Client: The target is holo-[acyl-carrier-protein] synthase.

Target sequence: MIHAGGLGVTFGIGVDVVDLPRIAKVLERFPQRFPERILSPREMDYCQRGRNFLGALAGRFAAKEAVMKALGVGLGQGISWQDIEILNENTGRPVVYLHGGLKTMAAKLGVGTILISISHGEVCAVAQALALRSGVGEI

Starting nanobody, numbered sequentially: QVQLVESGGGLVQAGDSLRLSCAASGRTSSTYVLGWFRQAPGKERERVASIYVDDDSTDYADSVKGRFTISRDNAKRTLYLQMNTLKPEDTAVYYCAAINRGYRFYWGQGTQVTVSS

Backbone model:
């Protein structure tokens, strides 16, 4: 077993793929409750600026799933969707912010920066998350 | 932007029929799905029926299947909801919705339907 003082910089990695037609059907049934459950107000504002709300929402859904996988946690552990907030820099690059109990838990696990990448086409959205250990290449 | 105006609501007795209309104006070229939603006092807004503009396929909530029919008239830019065999539980404000291809929703102001026993 690798020593806890760790030679690897990576705490964990996660990936998630989401079918856009499936998200679309949920939106058609729950046009307010579903996006509000997933997105913070700031994320909602960002997703509504573009032409493709479905793609932007699905991308964030996948990204939040990928972040949870990278951390080894799930929603049933006192974690809500809004504890993971994904905001964009002026360049459009997504940046992850953790809140509430999830922020505390990640700190206790020794997790520092979480990097993500999000892409979507016409059929699916995909996201990857890379959780880095604390103190490694503070960015 | 699309603008939606509902009409045809009112007070009816259980078992009666009623037809709602929704007039669409403004920019409609990106509309992908048209639908009817309803909201009863103290309840969440729920989907009643949808129609897809590309192929006119339809989808209905289980509670209204066989009783309600969604349809549209492209020439008049009008969406309809034919409501037959009305029940007191159908009492709600009925909203017309337009969903663009990016899945942004546009809503009408709503029309009240009240079904007395």

Consultant: All the structures and outcomes here are computed predictions, and none has been checked by experiment.

Client: What happens in the first trial, Y52Q+R104E+F105H?

Consultant: The modelled interaction gets much weaker. In the starting binder, Tyr52 in CDR2 hydrogen-bonds to the target's Glu28. In CDR3, Arg104 bonds to the backbone of target Gln48, and Phe105 lies against target Leu27 and Pro31. The variant has no reliable placement, and the three substitutions cannot be judged separately.

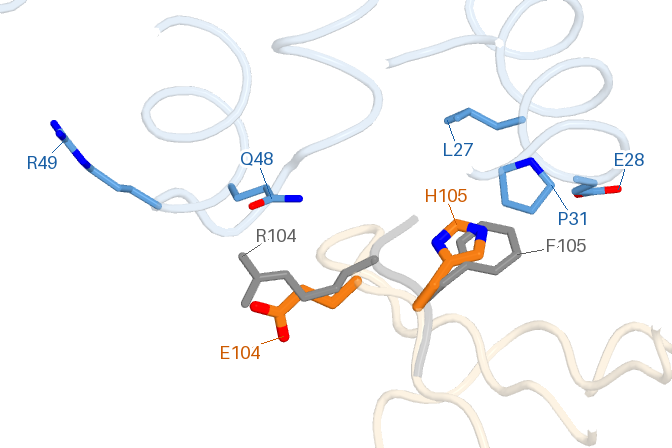
F105H and R104E laid onto the parent's pose near target Leu27, Pro31 and Gln48, with old side chains gray, new ones orange and target residues blue. In every panel, a dashed line is a polar contact in that particular model; some don't hold up in repeat predictions, and the text doesn't count them.

Client: And G102S, in CDR3?

Consultant: Computed binding goes down sharply. The binder's Gly102 forms backbone-to-backbone hydrogen bonds with Phe53 and Leu54, in a target helix. Serine loses both and only grazes target Arg51. Glycine's flexibility and lack of a side chain probably ease this close approach.

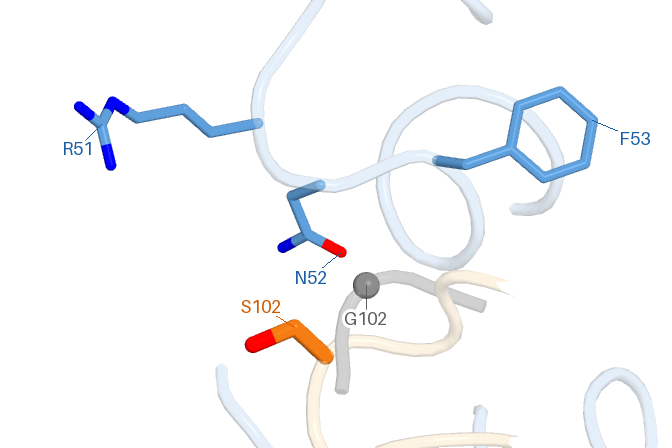
G102S beside target Arg51, Asn52 and Phe53.

Client: What about Y52F+Y103F+F105W?

Consultant: The set is predicted to be harmless, but brings no gain and is not kept. In the parent sequence, binder Tyr103 rests on target Ala24, Leu27, Glu28 and Leu54 and, like Tyr52, hydrogen-bonds to Glu28. With both hydroxyls gone, the binder docks differently. Phe52 meets target Arg33 and Arg37, Phe103 finds a largely hydrophobic patch including Val18, Ile23 and Phe61, and Trp105 meets Val26 and Arg29.

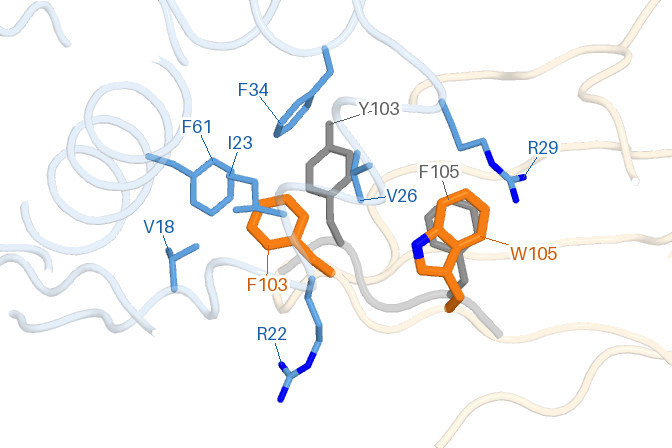
Y103F and F105W near target Val18, Ile23, Val26, Arg29 and Phe61, with the old binder laid onto the new pose.

Client: How does Y52R fare?

Consultant: The modelled interaction gets stronger, and this becomes the parent sequence. Where the binder's tyrosine offered packing and a hydrogen bond, arginine forms a salt bridge with target Glu28. A positive partner for this acidic helix residue is the likely benefit.

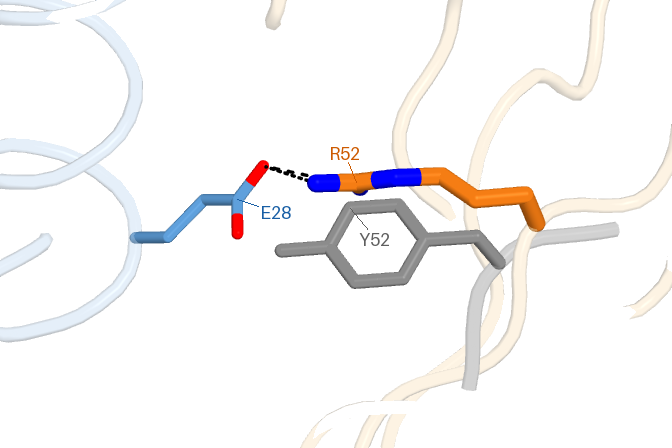
Y52R with target Glu28.

Client: What does S29F do in CDR1?

Consultant: It is predicted to be very harmful. Binder Ser29 has no consistent contact with the target, yet with phenylalanine there the complex cannot be placed confidently. The contacts do not explain this.

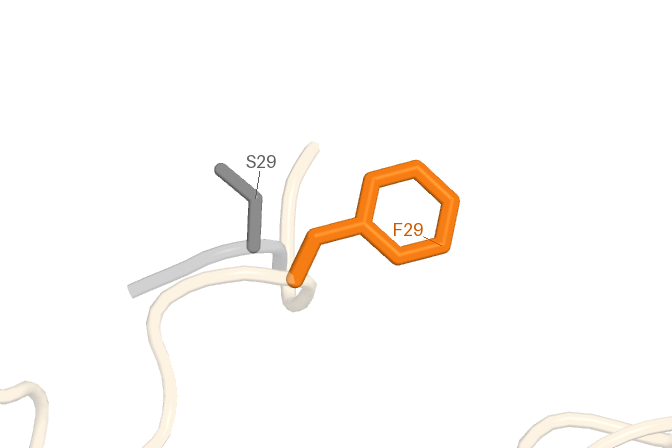
S29F laid onto the parent's pose, with no target residue near enough to draw.

Client: And Y103T?

Consultant: Computed binding goes down a long way. The binder's Tyr103 spans target Ala24, Leu27, Glu28 and Leu54, while the threonine variant finds no dependable pose. A short, branched side chain probably cannot cover that surface.

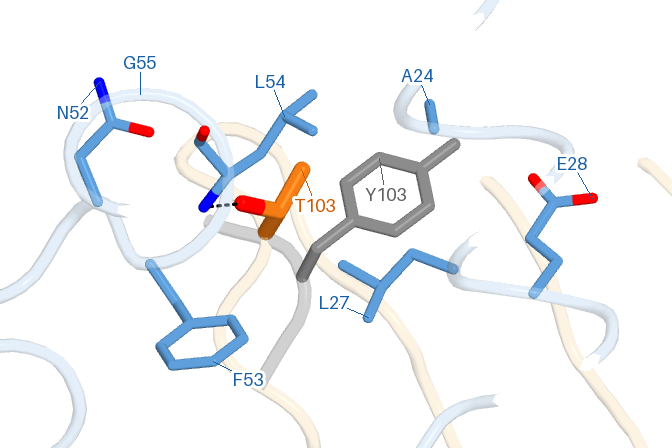
Y103T among target Ala24, Leu27, Glu28 and Leu54.

Client: What comes of R52Q?

Consultant: The modelled interaction gets weaker. The salt bridge to target Glu28 disappears, and binder Gln52 makes no lasting contact in its place. Being polar is apparently not enough here.

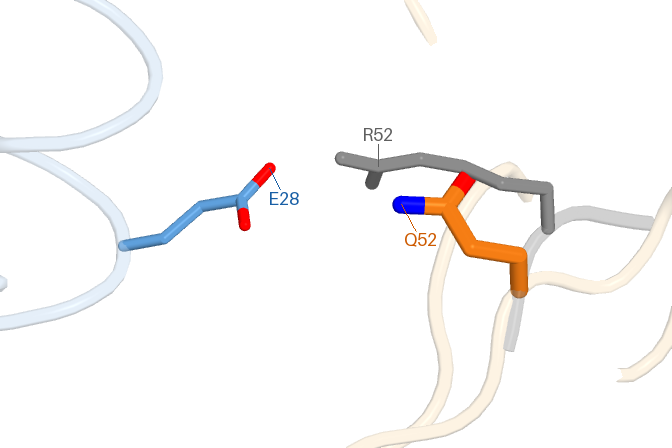
R52Q with target Glu28.

Client: What about V33P+Y103R+F105Y?

Consultant: Together they are predicted to be very harmful. Binder Val33, in CDR1, only brushes target Glu28, whereas Tyr103 and Phe105 cover the surface around target Leu27. The variant has no convincing pose. Proline could distort the binder, or arginine could suit that greasy patch poorly, but this trial isolates neither.

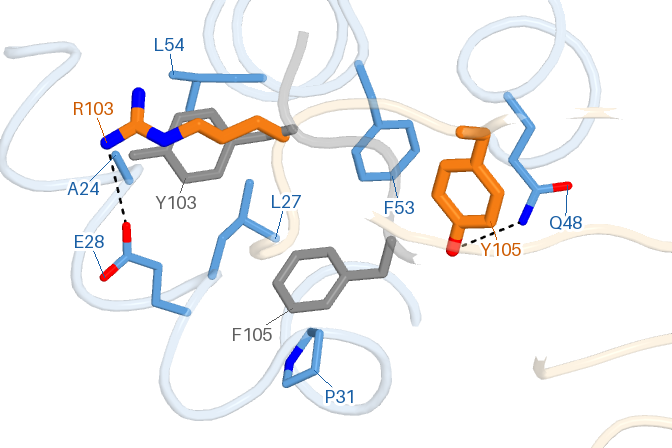
Y103R and F105Y near target Ala24, Leu27, Glu28, Pro31 and Leu54.

Client: And R52T+G102Q+R104P?

Consultant: Computed binding goes down steeply. The substitutions replace the binder residues that bridge to target Glu28, pair with the Phe53 and Leu54 backbone, and bond to the Gln48 backbone. No trustworthy pose remains, and any of the three could contribute.

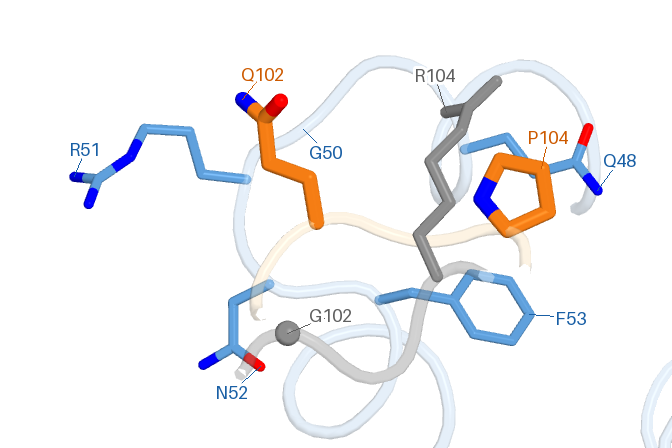
G102Q and R104P laid onto the parent's pose near target Gln48, Arg51 and Phe53.

Client: How does G102I+Y103W+F105Y turn out?

Consultant: The modelled interaction stays about as strong, so the parent sequence stands. The binder adopts a different pose, in which Ile102 has none of glycine's backbone bonds. Trp103 covers target Leu27, Glu28, Pro31, Phe53 and Leu54, and Tyr105 moves from the target's Leu27 and Pro31 to Gln48 and Phe53. The new aromatic packing may offset the lost bonds.

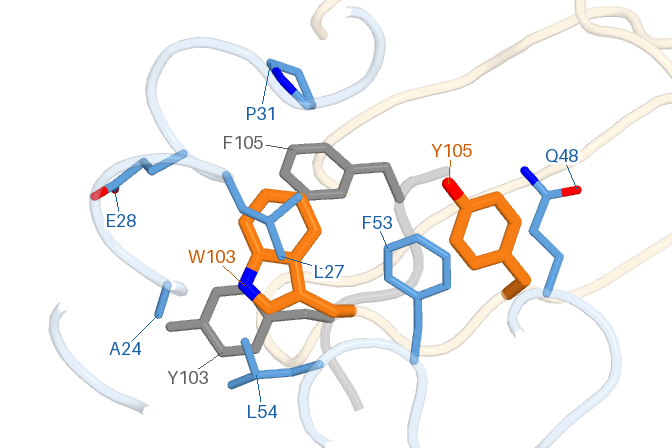
Y103W and F105Y among target Leu27, Glu28, Pro31, Gln48, Phe53 and Leu54.

Client: What does G102S do now that the binder has Arg52?

Consultant: Again, computed binding goes down sharply. Binder Ser102 keeps the backbone bond to target Phe53 and adds a bond to the Arg51 backbone, but loses the one to Leu54. The new bond does not appear to compensate.

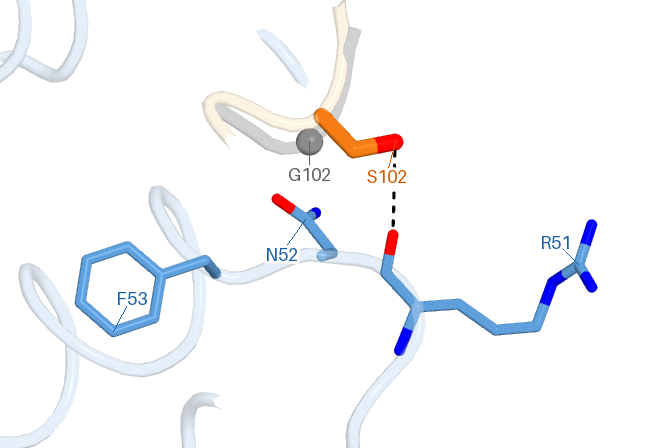
G102S next to target Arg51, Asn52 and Phe53.

Client: What about Y32H+V33L+N100D?

Consultant: Computed binding goes up, and all three pass into the parent sequence. The binder's longer Leu33 packs against target Glu28, which valine only skimmed. Binder positions 32 in CDR1 and 100 in CDR3 have no persistent target contact before or after. Leucine offers the visible explanation, but the gain can only be credited to the set.

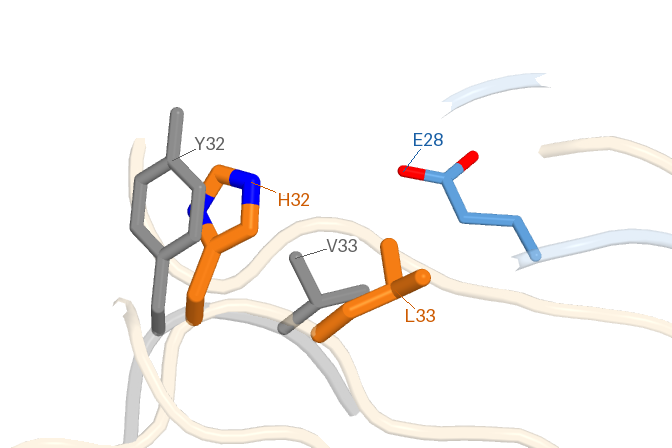
V33L and Y32H with target Glu28.

Client: And R52Y+G102L+R104G?

Consultant: The modelled interaction gets far weaker. The binder gives up the arginine that bridges to target Glu28, the glycine that pairs with the target backbone, and Arg104, which in this parent sequence leans on target Arg51. No pose emerges with confidence, so the loss cannot be apportioned.

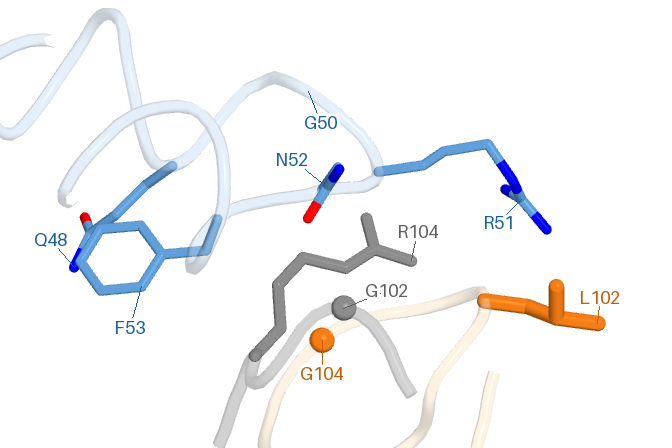
G102L and R104G laid onto the parent's pose near target Gln48, Arg51 and Phe53.

Client: What happens with Y103M+R104L+F105V?

Consultant: These are predicted to be harmless, though without a gain they are not carried forward. Binder Met103 still packs on target Ala24, Leu27 and Leu54 but loses Glu28. Leu104 trades the target's Arg51 for Gln48 and Phe53, and Val105 retains only Pro31. Meanwhile, binder His32 gains a hydrogen bond to target Glu28, and binder Ile99 reaches Pro31. Aromatic rings therefore seem dispensable at 103 and 105, at least when neighbours fill in.

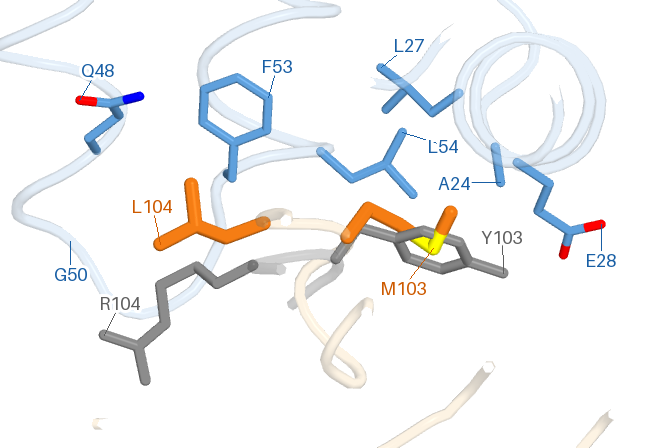
Y103M and R104L near target Ala24, Leu27, Glu28, Gln48, Phe53 and Leu54.

Client: How about H32Y+D100T+G102N?

Consultant: The combination is predicted to be very harmful. Binder positions 32 and 100 still make no regular contact, while Asn102 bonds to the backbone of target Gln48 instead of Phe53 and Leu54. The pose shifts: binder Tyr103 loses target Ala24 and Glu28 and picks up Phe53, and binder Arg104 settles against Gln48. Replacing the glycine is a plausible cause, though it is not isolated here.

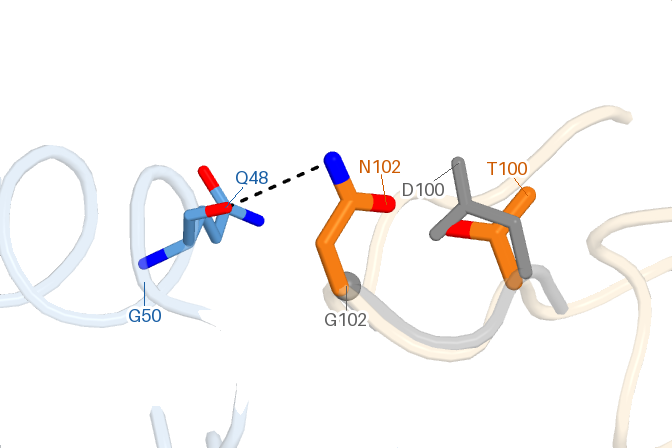
G102N and D100T near target Gln48 and Gly50, with the old binder laid onto the new pose.

Client: And R52Y+V53L+G102R?

Consultant: Computed binding goes down greatly. Binder Tyr52 exchanges the salt bridge with target Glu28 for packing and a hydrogen bond, and binder position 53 stays out of steady contact. Arg102 keeps both backbone bonds, packs on target Arg51 and Asn52, and bonds to the Arg51 backbone. It also puts two positive charges close together, which, along with the lost salt bridge, may outweigh the added contacts.

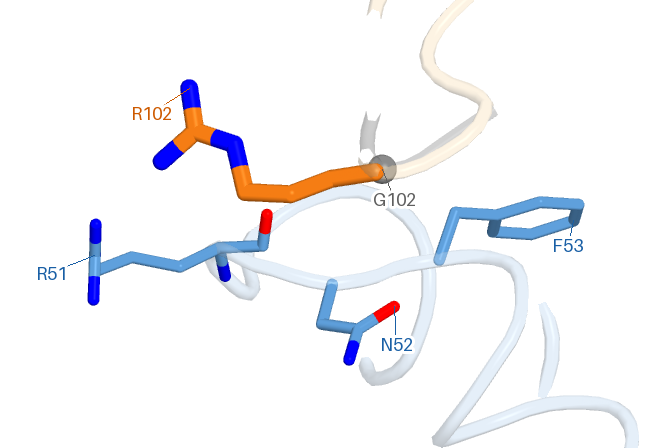
G102R beside target Arg51, Asn52 and Phe53.

Client: What does R104I do?

Consultant: The modelled interaction is essentially unchanged, and the parent sequence keeps Arg104. The binder's arginine lies against target Arg51, while isoleucine lies against target Phe53. One packing contact seems to serve as well as the other, so the charge looks unnecessary.

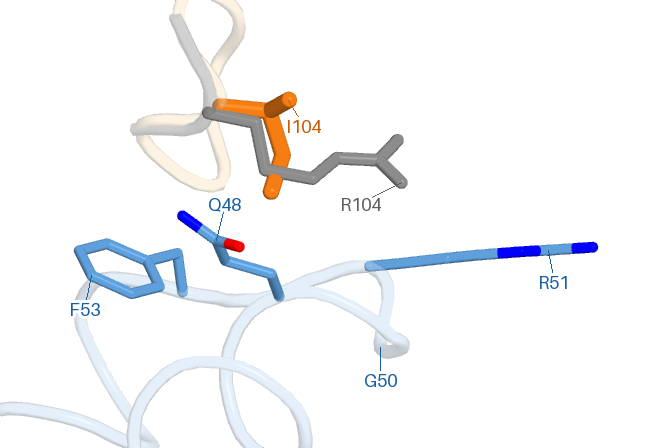
R104I near target Gln48, Arg51 and Phe53.

Client: And G102R by itself?

Consultant: It is predicted to be very harmful. Binder Arg102 keeps the backbone bond to target Phe53, loses the one to Leu54, and presses against the like-charged Arg51. Repulsion may contribute, but neutral serine also fares badly, which points to a more general need for glycine in this pose.

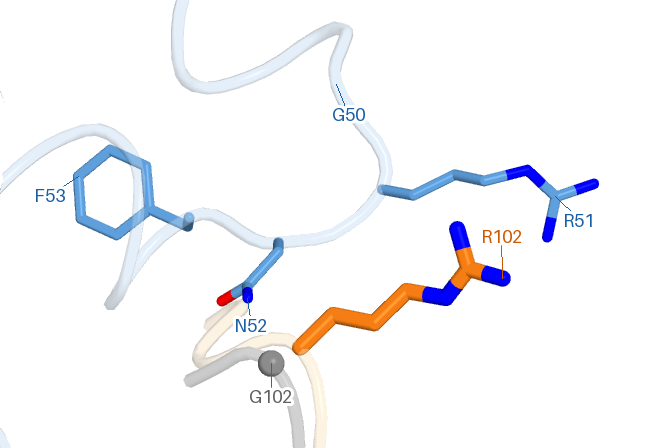
G102R with target Gly50, Arg51, Asn52 and Phe53.

Client: Which design is best overall?

Consultant: It is the one carrying Y32H+V33L+Y52R+N100D. Its computed binding is far above that of the start, and its interface is predicted with confidence.

Final sequence: QVQLVESGGGLVQAGDSLRLSCAASGRTSSTHLLGWFRQAPGKERERVASIRVDDDSTDYADSVKGRFTISRDNAKRTLYLQMNTLKPEDTAVYYCAAIDRGYRFYWGQGTQVTVSS

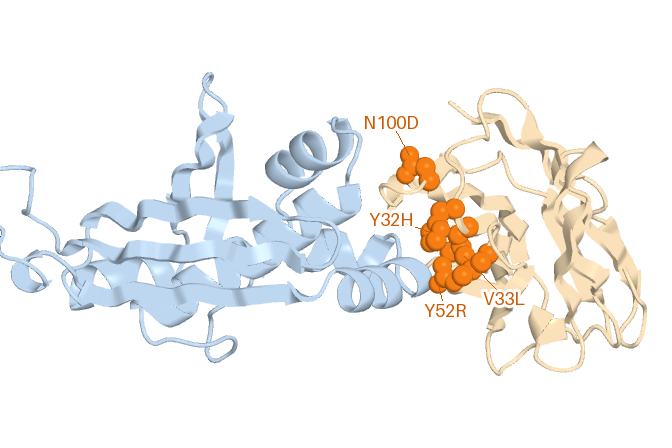
The whole final complex, with the target pale blue, the binder pale orange and side chains that differ from the start as orange spheres.

Client: What does this target want from a binder?

Consultant: The predictions favor surrounding target Glu28 with a positive arginine at binder position 52, a hydrogen bond from Tyr103 and packing from Leu33, although leucine's benefit appears only together with His32 and Asp100. They favor glycine at binder position 102, pairing with the backbone of target Phe53 and Leu54. The only replacement that holds level comes with two other substitutions and a different pose.

Binder position 103 suits a long or aromatic, largely hydrophobic side chain over target Ala24, Leu27 and Leu54, and 105 suits a hydrophobic one against Pro31. Position 104 accepts arginine or isoleucine. In the binder's framework, Phe37 and Trp107 also pack on target Pro31, and Glu44 forms a salt bridge with target Arg33, though no trial varies them.

The binder substitutions that the predictions advise against are threonine at 103, glutamine at 52, phenylalanine at 29 and, in this pose, a side chain at 102, whether small and neutral or positively charged beside the target's Arg51.